# Fitting a nanobody to a Pseudomonas BON domain protein

This site poses a mixed chemical problem: nonpolar side chains on its helices and loops lie among arginines and glutamates. A binder has to cover the oily surface while leaving the charges access to water or a polar partner.

The target is a BON domain-containing protein from the Pseudomonas syringae group: MGLDNLLVIRSKVDIQDIKRLIEEALARSSELDPTRIRICADGDQVKLEGTVHRWRERKAVEHIAWAVPGVKHVENHLLIT

The starting binder is a nanobody: QVQLVESGGGLVQAGGTLKLSCAASGSTSGLFDYAWYRQAPGKQRELVASIIFDYLTSYADSVKGRFTISKDNAENTLYLRMNSLKPEDTAVYYCKASRIGYGGMLDYWGQGTQVTVSS

The predicted pose of the binder on its target:
């Protein structure tokens, strides 16, 4: 019971770190509007939602997500508008 | 540790062309965000151009249409081709590369290369 609670706490911290790291990396790119991109992290899995303007931007956002330590799966639902 | 070494600077007349190189060596795995900055004497360092991976580029308004950033992944080398140079482009040019670490973004800087544009 105590060990299960510790594992849950560590998992939540890992999820918040992954999302924060992706958001920080996106914010440093002048070609990406992070306010149009929503990042959902569940364990080591990431879902990308929202919009970008070009295919290369869609590719770059996913590539950045894969570059974050601990990410093992990325679902890219970004729409090009 | 990452080492960035710039080269290709020098003296050129206005209207001329230079190509800067920045060779990356050491523990380069995971580097993805590359940029050129410049700093003229007595001025703040400013972003000139950036490239994410080897395909998503951005430029300062003052250099758009004149400068081209590119990255050669096989050589681990970042380039800045500078056309139609003006005296106001005179500065030390610095290479920067970044990756994502567990605690946030990790930045690495070169030592710079001087570009001097005479009128």
């Amino acid at each position: 019971m105590g060990l299960d609670n510790l594992l849950v706490i560590r998992s939540k911290v890992d999820i918040q770190d992954i999302k924060r790291l992706i958001e920080e990396a996106l914010a440093r790119s002048s070609e990406l509007d992070p306010t149009r991109i929503r990042i959902c992290a569940d364990g080591d899995q990431v879902k990308l939602e929202g919009t970008v303007h070009r295919w290369r931007e869609r590719k770059a956002v996913e590539h950045i997500a894969w570059a974050v330590p601990g990410v093992k799966h990325v679902e890219n639902h970004l729409l090009i508008t | 540790q990452v080492q960035l070494v710039e080269s290709g600077g020098g003296l050129v007349q206005a209207g001329g062309t230079l190509k800067l190189s920045c060779a990356a060596s050491g523990s380069t795995s995971g580097l993805f965000d590359y940029a050129w900055y410049r700093q003229a004497p007595g001025k703040q360092r400013e972003l000139v151009a950036s490239i994410i991976f080897d395909y998503l580029t951005s430029y300062a308004d003052s250099v758009k249409g004149r400068f081209t950033i590119s990255k050669d992944n096989a050589e681990n080398t970042l380039y800045l081709r500078m056309n139609s140079l003006k005296p106001e482009d005179t500065a030390v040019y610095y290479c920067k590369a970044s990756r994502i670490g567990y605690g946030g973004m990790l930045d690495y800087w070169g030592q710079g290369t001087q570009v001097t544009v005479s009128s």

Every structure and effect here is computed, and no binding has been measured. Each mutant changes one binder residue in the template, the best design so far, and is compared with it. Numbering is sequential along each chain rather than by an antibody scheme, and CDR1, CDR2 and CDR3 are the binder's recognition loops.

## Isoleucine 52 to arginine

Q: Ile52 in CDR2 rests against target Ser29. Does arginine improve predicted binding, or is it a liability?

A: It's a liability. Arg52 hydrogen-bonds to target Ser29 and forms a salt bridge with Glu31, but the binder's Phe32 and Tyr55 lose contacts. Accommodating the long, charged chain may cost more than its bonds repay.

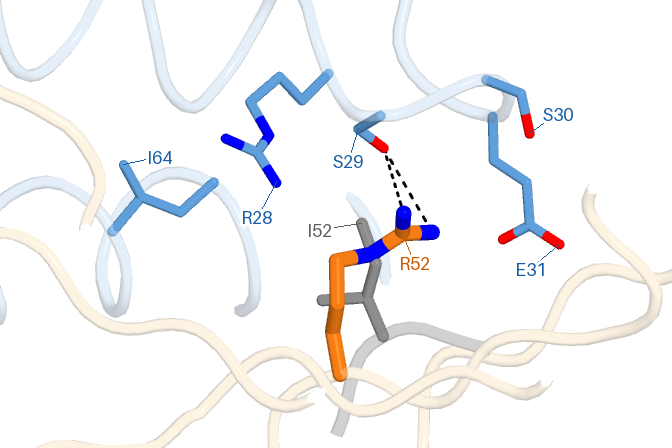
Isoleucine 52 to arginine near target Ser29 and Glu31, with the old side chain gray, the new one orange and target residues blue. Dashes in these pictures mark polar contacts in a single prediction; some don't hold up in repeat predictions, and the text doesn't count them.

## Tyrosine 102 to methionine

Q: Tyr102 in CDR3 lies on target Pro69. For predicted binding, is methionine an upgrade or a downgrade?

A: Neither; it's a sideways move. Met102 still covers the proline, so a ring seems unnecessary, although binder Ser98 loses its hydrogen bond to target Arg28.

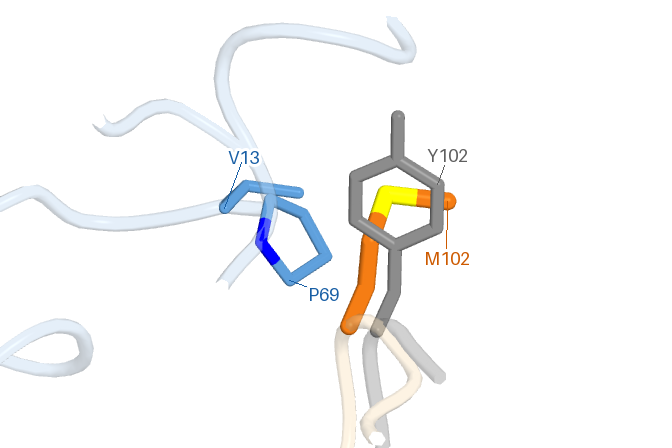
Tyrosine 102 to methionine, with target Val13 and Pro69.

## Phenylalanine 32 to leucine

Q: Phe32 in CDR1 touches target Ile64. Could leucine cost the binder some of its modelled grip?

A: Yes, the grip loosens. Leu32 only grazes target Ala67, and probably lacks the ring's reach.

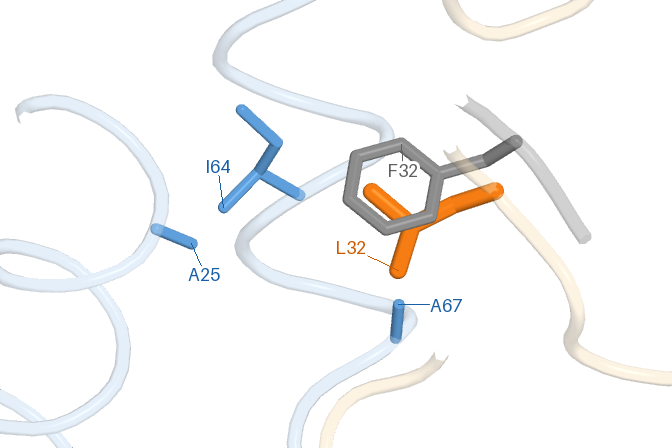
Phenylalanine 32 to leucine, with target Ala25, Ile64 and Ala67.

## Methionine 105 to isoleucine

Q: Met105 in CDR3 lies along the target helix at Glu24, Ala25 and Arg28. With isoleucine, does predicted binding go down?

A: No, it goes up, and this mutant becomes the template. Ile105 meets the same residues, while binder Phe32 trades target Ile64 for Ala25. The contacts offer no clear cause, but a stiffer, branched chain may give up less freedom on binding.

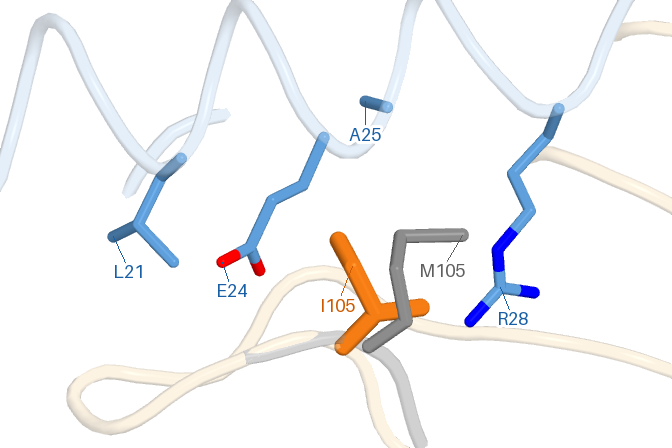
Methionine 105 to isoleucine, with target Glu24, Ala25 and Arg28.

## Tyrosine 55 to tryptophan

Q: Tyr55 in CDR2 leans on target Lys59 and Ala60 and hydrogen-bonds to His63 and, through backbone, to Arg56. How does tryptophan affect the computed favourability of binding?

A: It is about unchanged, so tyrosine stays. Trp55 covers all these residues, losing the His63 hydrogen bond but adding one to Arg56's backbone. The changes may offset each other on this template.

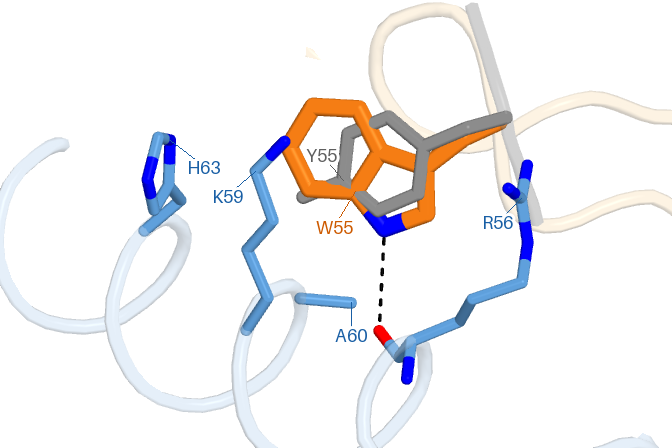
Tyrosine 55 to tryptophan, with target Arg56, Lys59, Ala60 and His63.

## Isoleucine 100 to leucine

Q: Ile100 in CDR3 nestles among target Leu21, Ala25, Ala67, Val68 and Pro69. Does leucine help predicted binding or hurt it?

A: Neither; it's neutral. Leu100 keeps target Leu21, Ala67 and Val68, suggesting that nonpolar bulk matters more than exact branching.

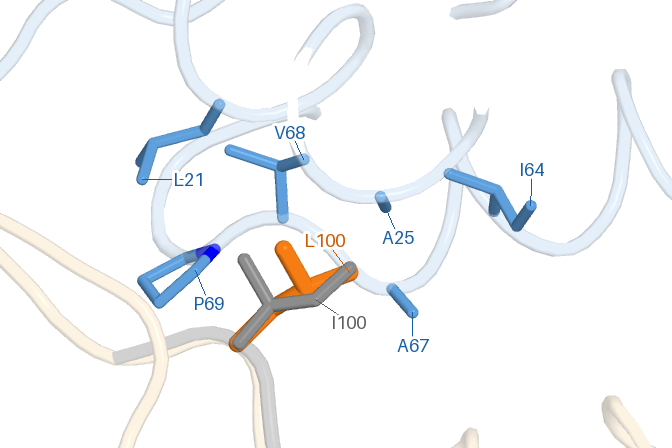
Isoleucine 100 to leucine, with target Leu21, Ala67 and Val68.

## Serine 98 to proline

Q: Ser98 in CDR3 hydrogen-bonds to target Arg28. Is proline a predicted upgrade or downgrade?

A: A downgrade. Pro98 makes no lasting contact, and binder Ile100 slips off target Ala67. Besides removing the hydroxyl, proline restricts the backbone and may distort the loop.

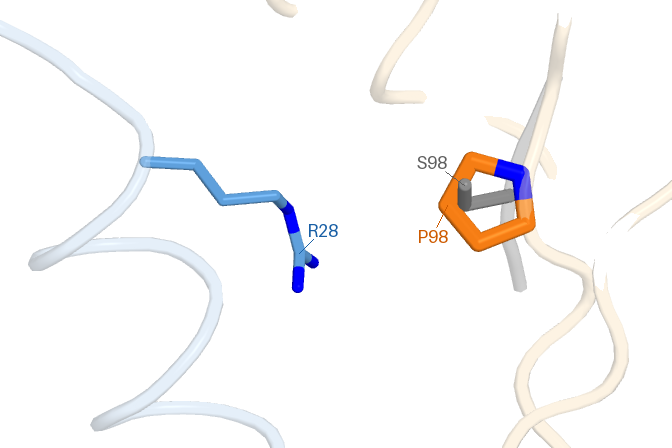
Serine 98 to proline near target Arg28, with the old binder laid onto the new pose.

## Leucine 56 to lysine

Q: Leu56 in CDR2 touches target Glu31, Leu32, Arg56 and Ala60. Could lysine weaken the predicted hold?

A: Yes, the hold weakens. Lys56 forms a salt bridge with target Glu31 but abandons the other partners. An exposed ion pair, competing with water, probably cannot replace that packing.

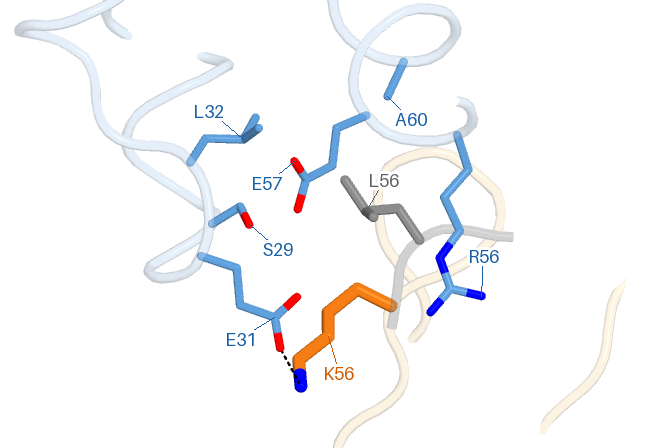
Leucine 56 to lysine, with target Glu31, Leu32, Arg56 and Ala60.

## Tyrosine 55 to valine

Q: Tyr55 spans the target helix from Arg56 to His63. Does predicted binding fall with valine?

A: Yes, it falls. Val55 merely brushes target Arg56 and Ala60. It seems too short to cover the helix, and its side chain cannot hydrogen-bond.

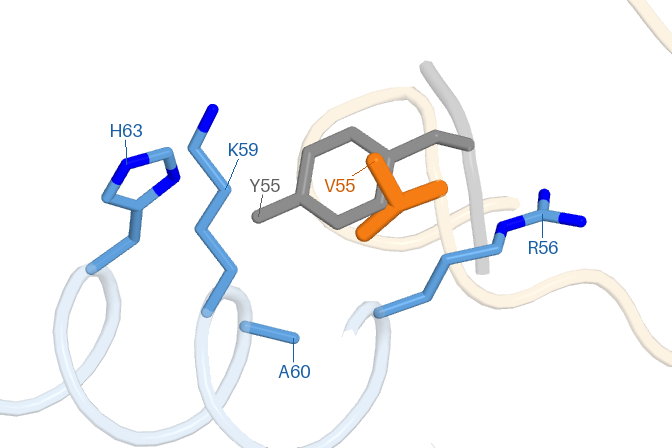
Tyrosine 55 to valine, with target Arg56, Lys59, Ala60 and His63.

## Isoleucine 100 to lysine

Q: Ile100 occupies the target patch around Leu21 and Val68. How does lysine affect the computed favourability of binding?

A: It drops sharply, and the complex can no longer be modelled with confidence. There are no reliable contacts to read, but burying a charge among nonpolar residues is a likely cause.

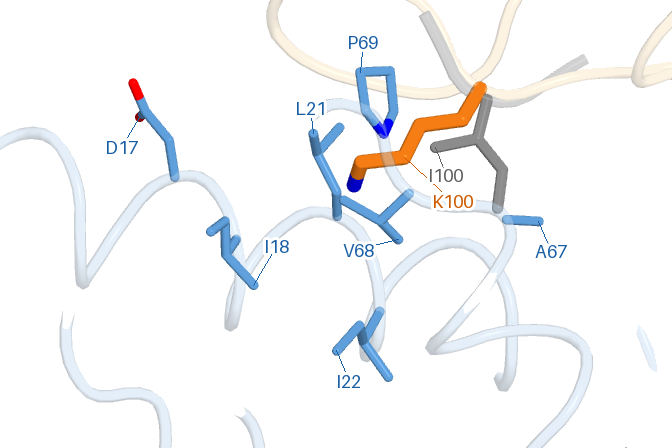
Isoleucine 100 to lysine, laid onto the earlier design's pose near target Leu21, Ala67 and Val68.

## Aspartate 107 to asparagine

Q: Asp107 in CDR3 forms a salt bridge with target Arg28. Is asparagine an asset or a liability for predicted binding?

A: Neither; it's neutral, and aspartate stays. Asn107 hydrogen-bonds to the same arginine, so a short polar partner appears to suffice without the charge.

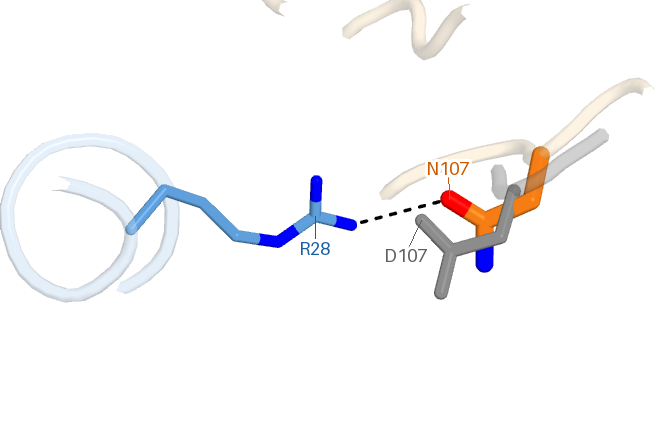
Aspartate 107 to asparagine, with target Arg28.

## Phenylalanine 53 to leucine

Q: Phe53 in CDR2 sits against target His63 and Ile64. For modelled binding, is leucine a step up or down?

A: A step down. Leu53 keeps both partners and adds target Ala60, though binder Tyr55 loses its backbone hydrogen bond to target Arg56. A flat ring may seat this loop better.

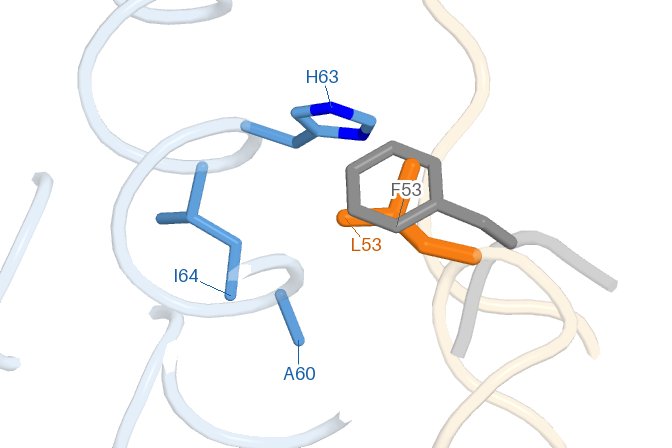
Phenylalanine 53 to leucine, with target Ala60, His63 and Ile64.

## Serine 58 to tyrosine

Q: Ser58 in CDR2 hydrogen-bonds to target Ser30 and touches Glu31. Could tyrosine cost the binder some predicted grip?

A: No, the grip tightens, and this mutant is the new template. Tyr58 gives up the hydrogen bond and lies against both residues. Binder Ser50 gains a hydrogen bond to target Glu31, and binder Phe32 regains target Ile64. The broader coverage plausibly outweighs binder Asp33 coming close to the like charge of Glu31.

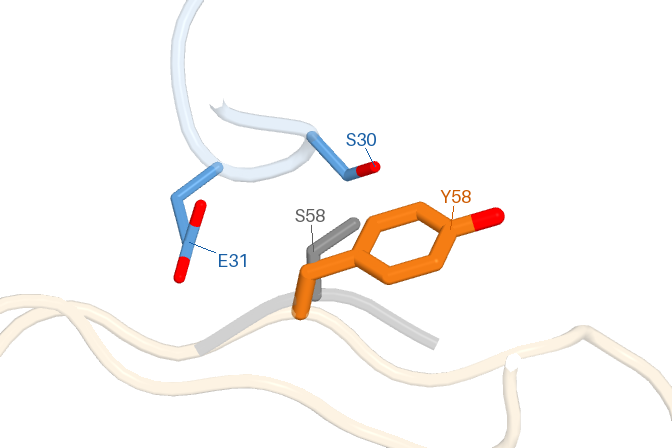
Serine 58 to tyrosine, with target Ser30 and Glu31.

## Aspartate 107 to glutamate

Q: Asp107 pairs with target Arg28. After mutation to glutamate, does predicted binding go down?

A: Yes, by a large margin. Glu107 keeps the salt bridge, so the contacts do not explain the loss. Since asparagine is tolerated on the previous template, the extra length may be responsible.

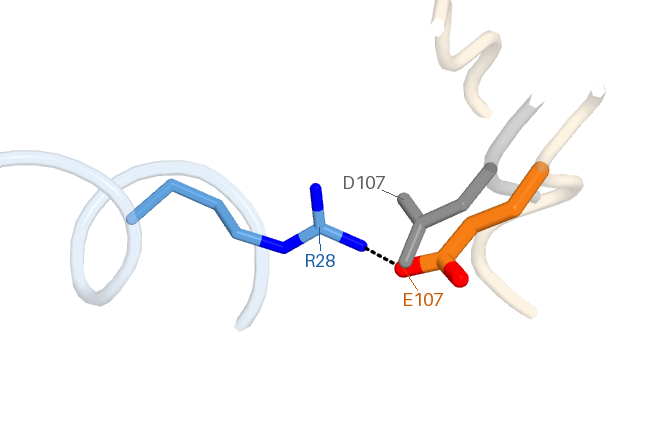
Aspartate 107 to glutamate, with target Arg28.

## Tyrosine 55 to tryptophan, with Tyr58 present

Q: Tyr55 keeps its earlier contacts and also hydrogen-bonds to the backbone of target Ala60. How does tryptophan now affect the computed favourability of binding?

A: It goes down. Trp55 covers the helix and bonds to target Arg56's backbone, but tyrosine's hydrogen bonds are lost, and binder Leu56 leaves that arginine. Tryptophan may have more to replace on this template than on the last.

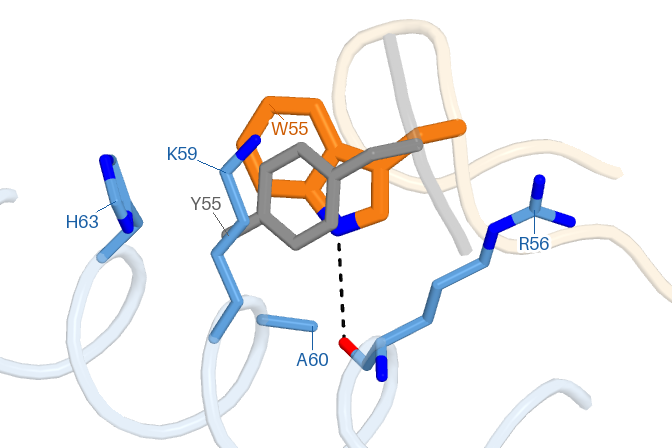
Tyrosine 55 to tryptophan, with target Arg56, Lys59, Ala60 and His63.

## Isoleucine 51 to tyrosine

Q: Ile51 in CDR2 makes a backbone hydrogen bond to target Glu31. Does tyrosine improve predicted binding, or is it a liability?

A: It's a severe liability. Tyr51 has no persistent target contact, and binder Ser50 and Ile52 also lose their hydrogen bonds to Glu31. The bulky ring probably displaces this stretch of backbone.

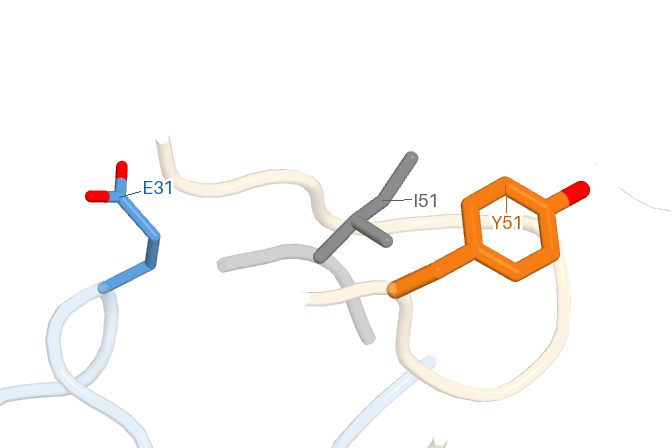
Isoleucine 51 to tyrosine, with target Glu31.

## Isoleucine 52 to glutamine

Q: Ile52 now touches target Glu31, Leu32 and Ile64, with a backbone hydrogen bond to Glu31. Is glutamine a predicted upgrade or downgrade?

A: A large downgrade. Gln52 only hydrogen-bonds to target Ser29, and binder Phe32 loses target Ala25 and Ile64. As with arginine, a polar side chain seems to unsettle the nonpolar packing nearby.

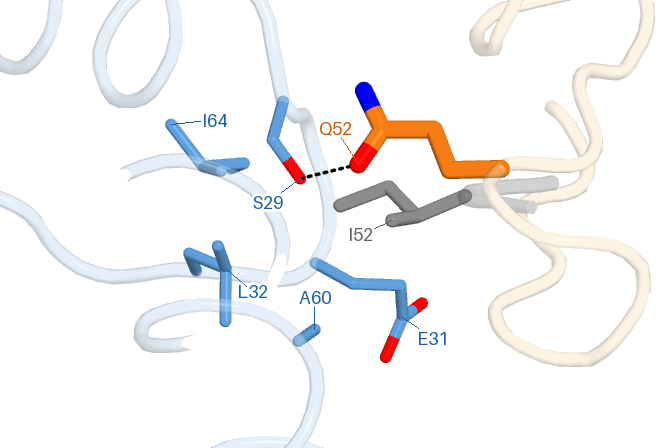
Isoleucine 52 to glutamine, with target Ser29, Glu31, Leu32 and Ile64.

## Tyrosine 102 to leucine

Q: Tyr102 still rests on target Pro69. Could leucine loosen the modelled grip?

A: No, the grip stays much as before. Leu102 covers the proline too, which suggests the hydroxyl contributes little.

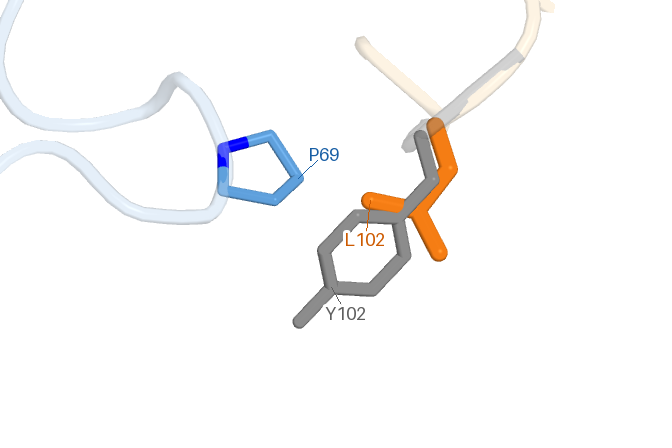
Tyrosine 102 to leucine, with target Pro69.

## Tyrosine 102 to isoleucine

Q: Tyr102 has Pro69 as its only target partner. Does predicted binding decline with isoleucine?

A: No, it stays about level, and tyrosine is kept. Ile102 preserves the contact, which appears to accept varied nonpolar shapes.

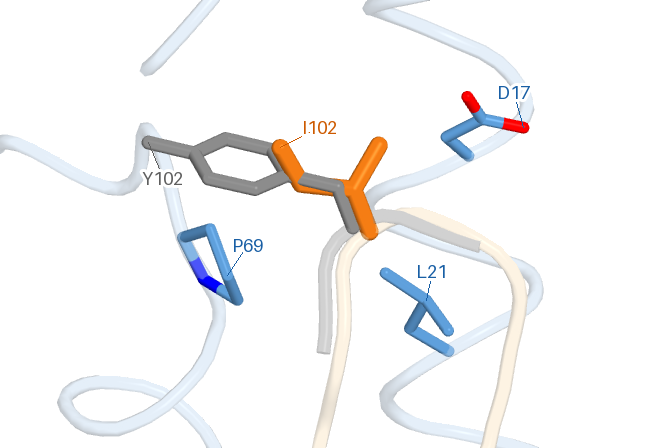
Tyrosine 102 to isoleucine, with target Asp17, Leu21 and Pro69.

## The resulting design

The best design carries methionine 105 to isoleucine and serine 58 to tyrosine. It is predicted to bind far better than the start, and its interface is modelled with confidence.

Its sequence is: QVQLVESGGGLVQAGGTLKLSCAASGSTSGLFDYAWYRQAPGKQRELVASIIFDYLTYYADSVKGRFTISKDNAENTLYLRMNSLKPEDTAVYYCKASRIGYGGILDYWGQGTQVTVSS

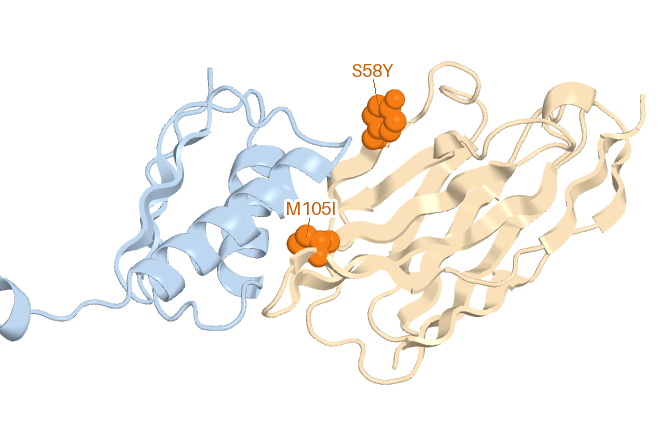
The final complex, with the target pale blue, the binder pale orange and side chains that differ from the start as orange spheres.

## What this target wants from a binder

The predictions favor a largely nonpolar interface. In CDR3, that means isoleucine or leucine at 100 for the target patch around Leu21 and Val68, and isoleucine at 105 along the Ala25 helix. Binder position 102 accepts tyrosine, methionine, leucine or isoleucine, while 107 suits a short partner for target Arg28.

Rings are favored at binder positions 32 and 53, both against target Ile64. Tyrosine is preferred at 55, along the target's Arg56 to His63 helix, and at 58, over target Ser30 and Glu31. Isoleucine at 51 and 52 goes with backbone hydrogen bonds to Glu31, and leucine at 56 reaches target Leu32 and Ala60.

The predictions argue against polar or charged replacements at binder positions 52, 56 and 100, even when a salt bridge forms. They also disfavor smaller side chains at 32, 53 and 55, a bulky ring at 51, proline at 98 and glutamate at 107.